The target is a bacterial carboxymuconolactone decarboxylase family protein.

Target sequence: MQERFAFKAVAPEGLGALGQLEAYVRRCGLEPSLLELVKLRASQINGCAYCIDMHTKDARARGETEQRLYALSVWRETPFFTERERAALAWTEAVTEVGRSRVPDDVYHWARQHFGEKELVDLTLAIVAINGWNRLAISFREVPGTYQPPAAGHRRDGEAGAEATRA

Starting binder sequence: MKIEIDYSKFSMGQIQYITVALDLAEQAIEQGLEPDDEELEDEDAEDLEDYAREIAWAYEDGDKDAEKIAKKALKLVKKAKKLGLI

All structures and outcomes here are predictions from a structural model, plausible but not checked by experiment.

What happens with aspartate in place of the binder's Glu54, in its second helix? The model cannot place the starting design reliably on the target, so Glu54 has no known partner. Predicted affinity is about the same. The shorter acid leaves the placement just as uncertain, and the starting design remains the current lead.

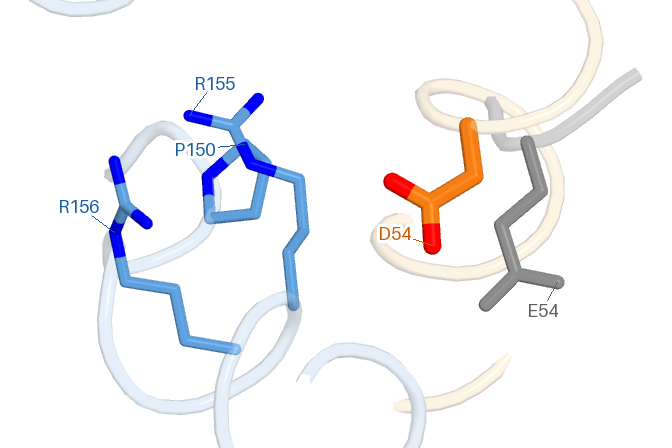
Aspartate in place of Glu54 near target Pro150, Arg155 and Arg156, with the old side chain gray, the new one orange and target residues blue. These views use one predicted model apiece and draw its polar contacts as dashes; the text counts only contacts that most of the models share.

How does the binder fare with glutamine in place of Met12 and tyrosine in place of Glu26? Both sit in the first helix, with no reliable contacts. Predicted affinity is lower, and the pair is dropped. There is still no dependable pose to explain the loss or assign it to either replacement.

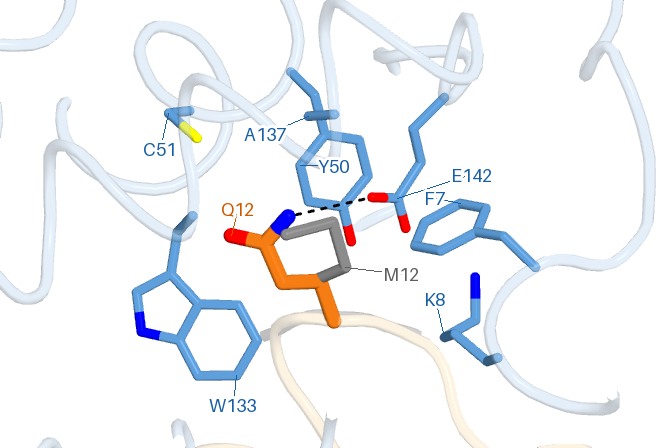
Glutamine in place of Met12, with target Phe7, Tyr50, Trp133 and Glu142.

What about glutamine in place of the binder's Tyr17 and tyrosine in place of its Arg53? These lie in the first and second helices respectively, and their partners are unknown. Predicted affinity is essentially unchanged. Relocating an aromatic ring and removing a positive charge does not settle the binder, and neither replacement is kept.

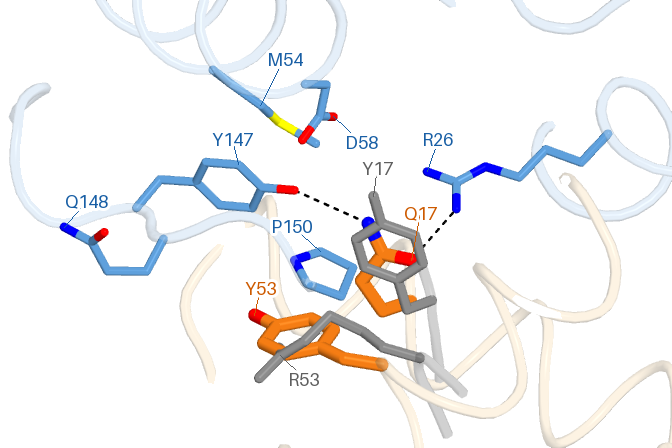
Glutamine in place of Tyr17 and tyrosine in place of Arg53, with target Arg26, Asp58, Tyr147 and Pro150.

And leucine in place of the binder's Tyr17, on its own? Again the tyrosine has no established contact, and predicted affinity stays level. Leucine is hydrophobic but lacks the ring and hydroxyl. With the pose unresolved, this says little about what the position needs, and tyrosine stays.

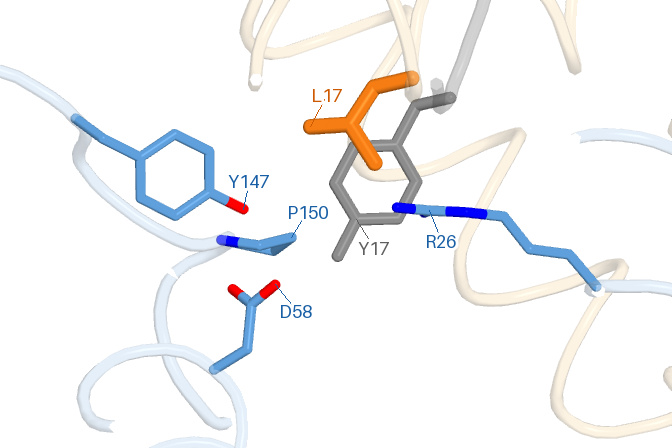
Leucine in place of Tyr17, with target Arg26, Asp58, Tyr147 and Pro150.

What comes of serine in place of the binder's Tyr7 and glutamate in place of its Tyr59? Neither the loop residue Tyr7 nor the second-helix Tyr59 has a trustworthy partner. This trial gives lower predicted affinity and is set aside. Losing two large aromatic surfaces may matter, but the binder's position remains too uncertain to tell.

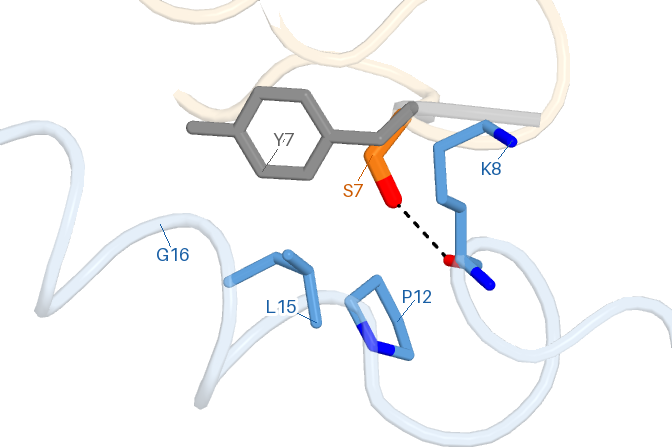
Serine in place of Tyr7, with target Lys8, Pro12, Leu15 and Gly16.

What if the first helix has glutamine in place of Met12 and proline in place of Asp23? No contacts can be assigned to either original residue. Predicted affinity comes out lower, still without a reliable pose, so the current lead stands. Proline tends to disrupt helices, but glutamine at position 12 also featured in an earlier loss, so either could be responsible.

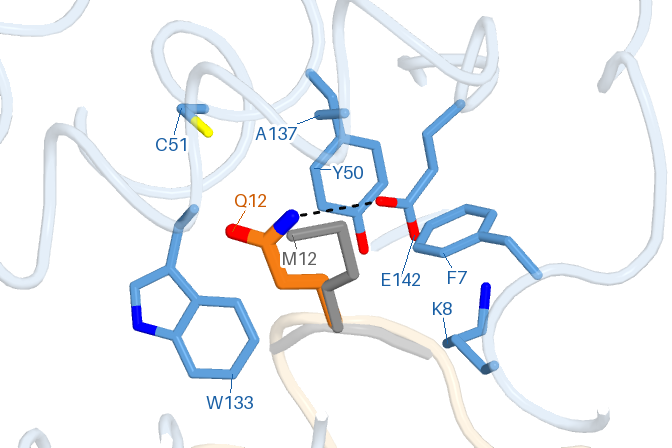
Glutamine in place of Met12, with target Phe7, Lys8, Tyr50 and Trp133.

What does glutamine in place of the binder's Arg53 do alone? The arginine, in the second helix, has no defined partner. Predicted affinity is higher, and this design becomes the current lead. The model now places the binder, with Gln53 resting against the target's Pro149 and Pro150. A modest, neutral side chain probably suits this proline-rich loop better than a long, charged one. Removing the charge may not be the whole story, since the bulkier tyrosine brought no gain when paired with the replacement at position 17.

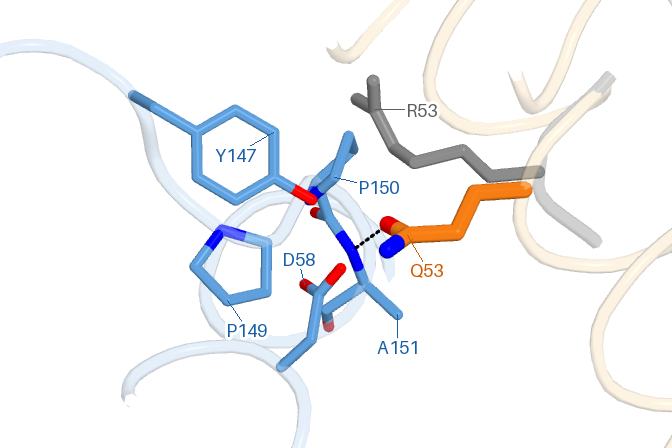
Glutamine in place of Arg53, with target Asp58, Tyr147, Pro149 and Pro150.

What follows from histidine in place of the binder's Gln14? This first-helix glutamine makes no lasting contact with the target. Predicted affinity is much higher, and His14 joins the current lead. Its ring lies against the target's Tyr147, an aromatic pairing that plausibly anchors the helix. Elsewhere, binder Gln16 and Tyr17 engage target Arg26, and binder Glu54 meets target Pro150. Binder Met12 loses its packing with target Glu142, as does binder Gln16 with target Trp133, so part of the gain may come from a reseating of the interface.

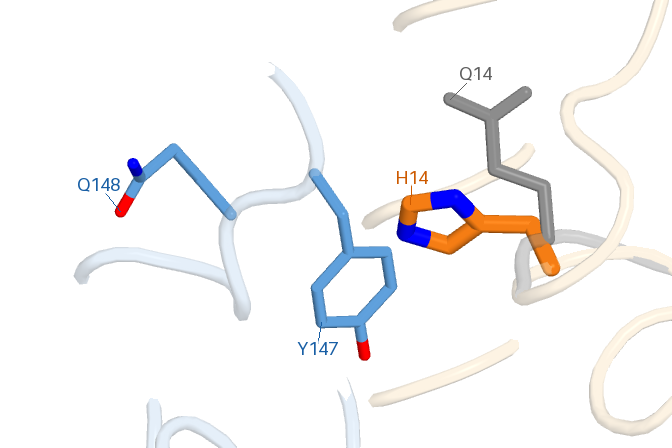
Histidine in place of Gln14, with target Tyr147 and Gln148.

Does glutamate in place of the binder's Gln31 make a difference? The glutamine, in the first helix, has no consistent partner on the target. Predicted affinity holds steady. Glutamate finds no partner either, so the added charge is probably too remote to matter, despite small contact shifts around binder Ile15 and Thr19. It is not carried forward.

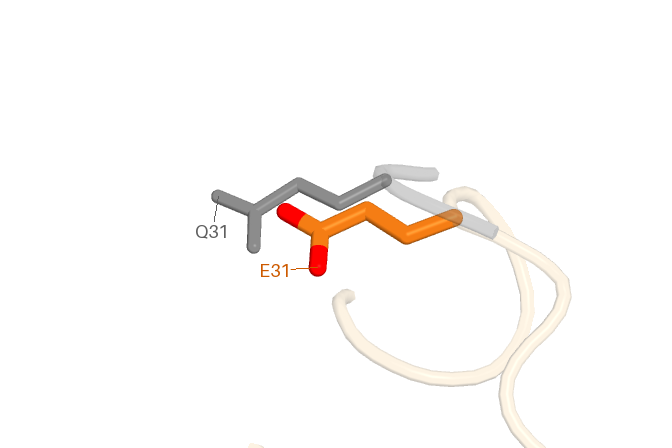
Glutamate in place of Gln31, with no target residue near enough to draw.

How do asparagine in place of Gln16 and leucine in place of Asp23 play out in the binder's first helix? Gln16 touches the target's Glu22 and Arg26, hydrogen bonding to the latter, while Asp23 forms a salt bridge with target Arg27. Predicted affinity is lower, and both are discarded. Asn16 preserves glutamine's contacts, but Leu23 only grazes target Ala23. The lost salt bridge is the likelier cause, although binder Tyr17 and Val20 also lose contacts with target Arg26.

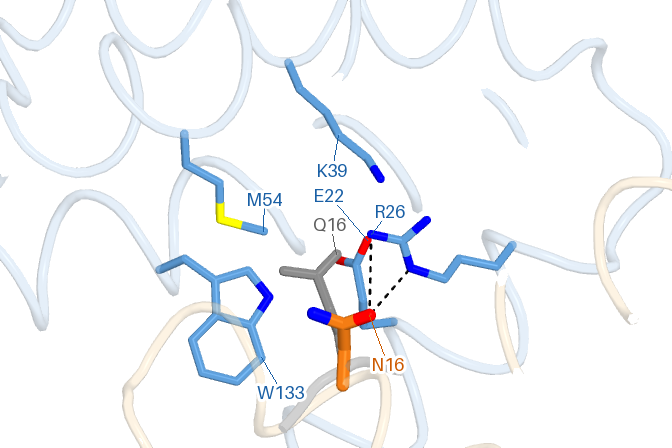
Asparagine in place of Gln16, with target Glu22, Arg26 and Trp133.

What is the effect of isoleucine in place of the binder's Met12 and valine in place of its Ala56? Met12 nestles among the target's Phe7, Tyr50, Trp133 and Ala137, whereas Ala56, in the second helix, makes no regular contact. Together they give higher predicted affinity, and both enter the current lead. Ile12 retains methionine's partners, adds target Leu136 and Glu142, and hydrogen bonds to Glu142 through its backbone. Nearby, binder Phe10 and Ser11 gain hydrogen bonds to target Lys8 and Tyr50 respectively. Val56 merely brushes target Arg26. A branched hydrophobic side chain fitting this largely nonpolar pocket is an appealing explanation, though the trial does not separate the two replacements.

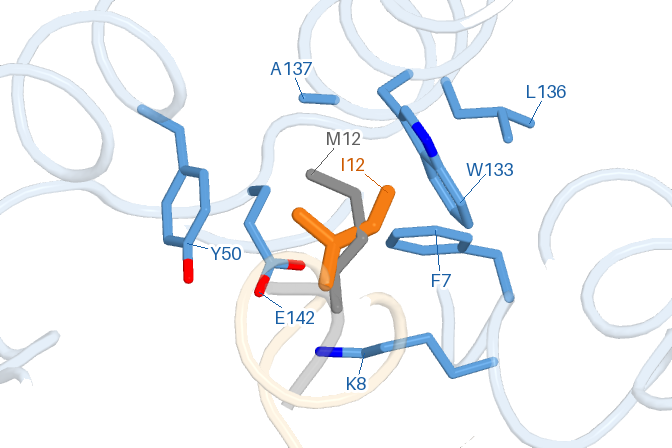
Isoleucine in place of Met12, with target Phe7, Tyr50, Trp133, Leu136, Ala137 and Glu142.

What results from glutamate in place of Gly13 and serine in place of Asp23, both in the binder's first helix? The backbone of Gly13 hydrogen bonds to the target's Tyr50, and Asp23 touches target Ala23 while pairing with Arg27. Predicted affinity ends up lower, so neither is adopted. Glu13 presses against target Tyr50, Met54 and Tyr147 but forfeits the backbone bond, and Ser23 offers target Arg27 only a hydrogen bond. The binder's Tyr7 and Phe10 lose contacts too. Crowding at position 13, the missing charge at 23, or both could be at work.

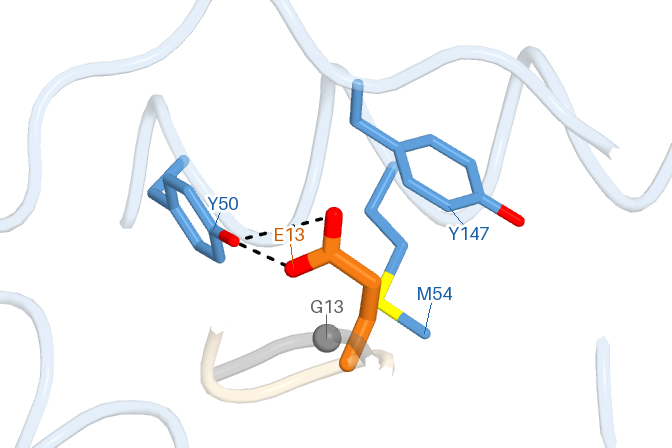
Glutamate in place of Gly13, with target Tyr50, Met54 and Tyr147.

What about asparagine in place of the binder's Asp23, with nothing else altered? The aspartate still holds its salt bridge to the target's Arg27. Here predicted affinity is lower, and aspartate is retained. Asn23 hydrogen bonds to target Gln20 and Arg27, while binder Phe10 loses its backbone bond to target Lys8. Because asparagine is nearly the same shape but neutral, this trial points to the negative charge as the valuable feature, in keeping with the losses involving proline, leucine and serine here.

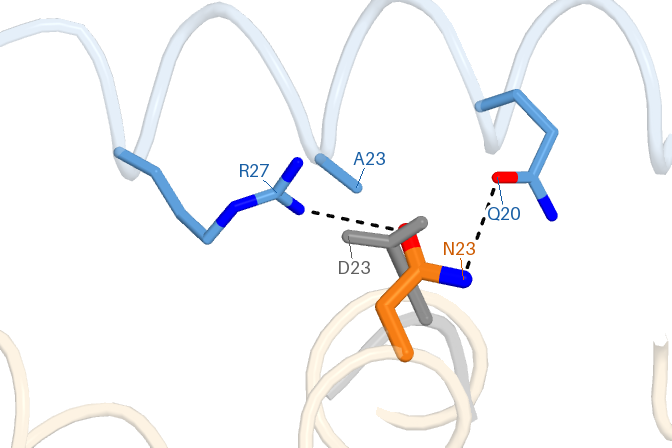
Asparagine in place of Asp23, with target Gln20, Ala23 and Arg27.

How does the binder respond to arginine in place of its Ile12 and glutamate in place of its Asp61? Ile12 occupies the pocket around the target's Phe7 and Trp133, and Asp61, in the second helix, forms a salt bridge with target Arg62. Predicted affinity is far lower, and the current lead is unchanged. Glu61 keeps that bridge. Arg12 makes its own with target Glu142, but gives up target Leu136, Ala137 and the backbone bond, while binder Ser11 parts from target Tyr50. Although it was not tested alone, a long, charged side chain in a hydrophobic pocket is the probable cause.

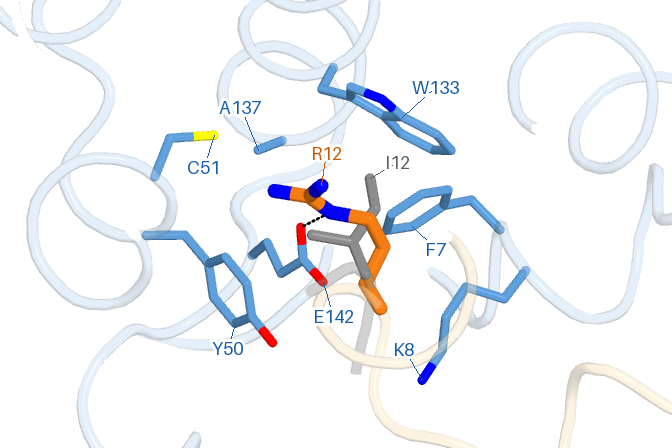
Arginine in place of Ile12, with target Phe7, Lys8, Tyr50, Trp133 and Glu142.

What happens with alanine in place of the binder's Thr19 and glutamate in place of its Ala45? Thr19, in the first helix, sits against the target's Gly19, and Ala45, in a loop, has no stable target contact. Predicted affinity is higher, and both replacements pass into the current lead. Ala19 still meets target Gly19, Glu45 finds no partner, and binder Tyr7 slips off target Leu15. These contacts do not explain the gain. Alanine's small size and preference for helices may help, but a contribution from Glu45 cannot be excluded.

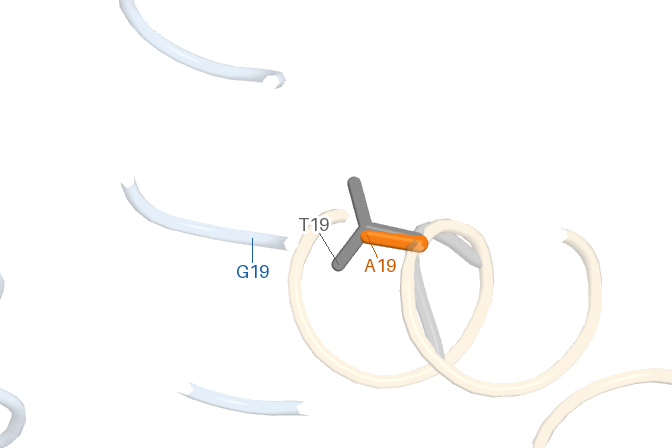
Alanine in place of Thr19, with target Gly19.

Which design is best overall? It is the one carrying Ile12, His14, Ala19, Glu45, Gln53 and Val56. Its interface is modelled with confidence, and its predicted affinity is much higher than that of the starting design.

Final binder sequence: MKIEIDYSKFSIGHIQYIAVALDLAEQAIEQGLEPDDEELEDEDEEDLEDYAQEIVWAYEDGDKDAEKIAKKALKLVKKAKKLGLI

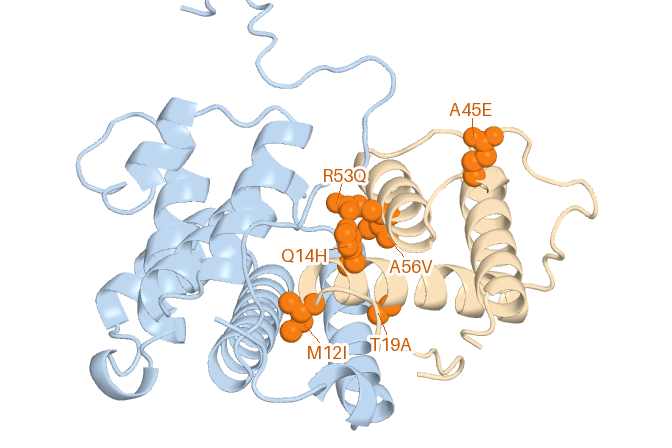
The final complex, with the target pale blue, the binder pale orange and side chains that differ from the start as orange spheres.

So what does this target want from a binder? The predictions most clearly favor histidine at binder position 14 against target Tyr147, glutamine at 53 beside target Pro150, and a negative charge at 23 facing target Arg27. In the final model, Gln53 also hydrogen bonds to target Asp58 and Tyr147. On the evidence of paired replacements, the predictions also favor a hydrophobic residue such as isoleucine at 12, in the pocket lined by target Phe7, Tyr50, Trp133, Leu136 and Ala137, and small residues at 13 and 19, opposite target Tyr50 and Gly19. Binder Tyr17, Val20, Trp57, Glu60 and Asp61 complete much of the modelled interface around target Arg26, Asp58 and Arg62, though the trials do not establish their individual worth. The predictions weigh against polar or charged side chains at 12, arginine at 53, and giving up the charge at 23, even in exchange for new hydrogen bonds.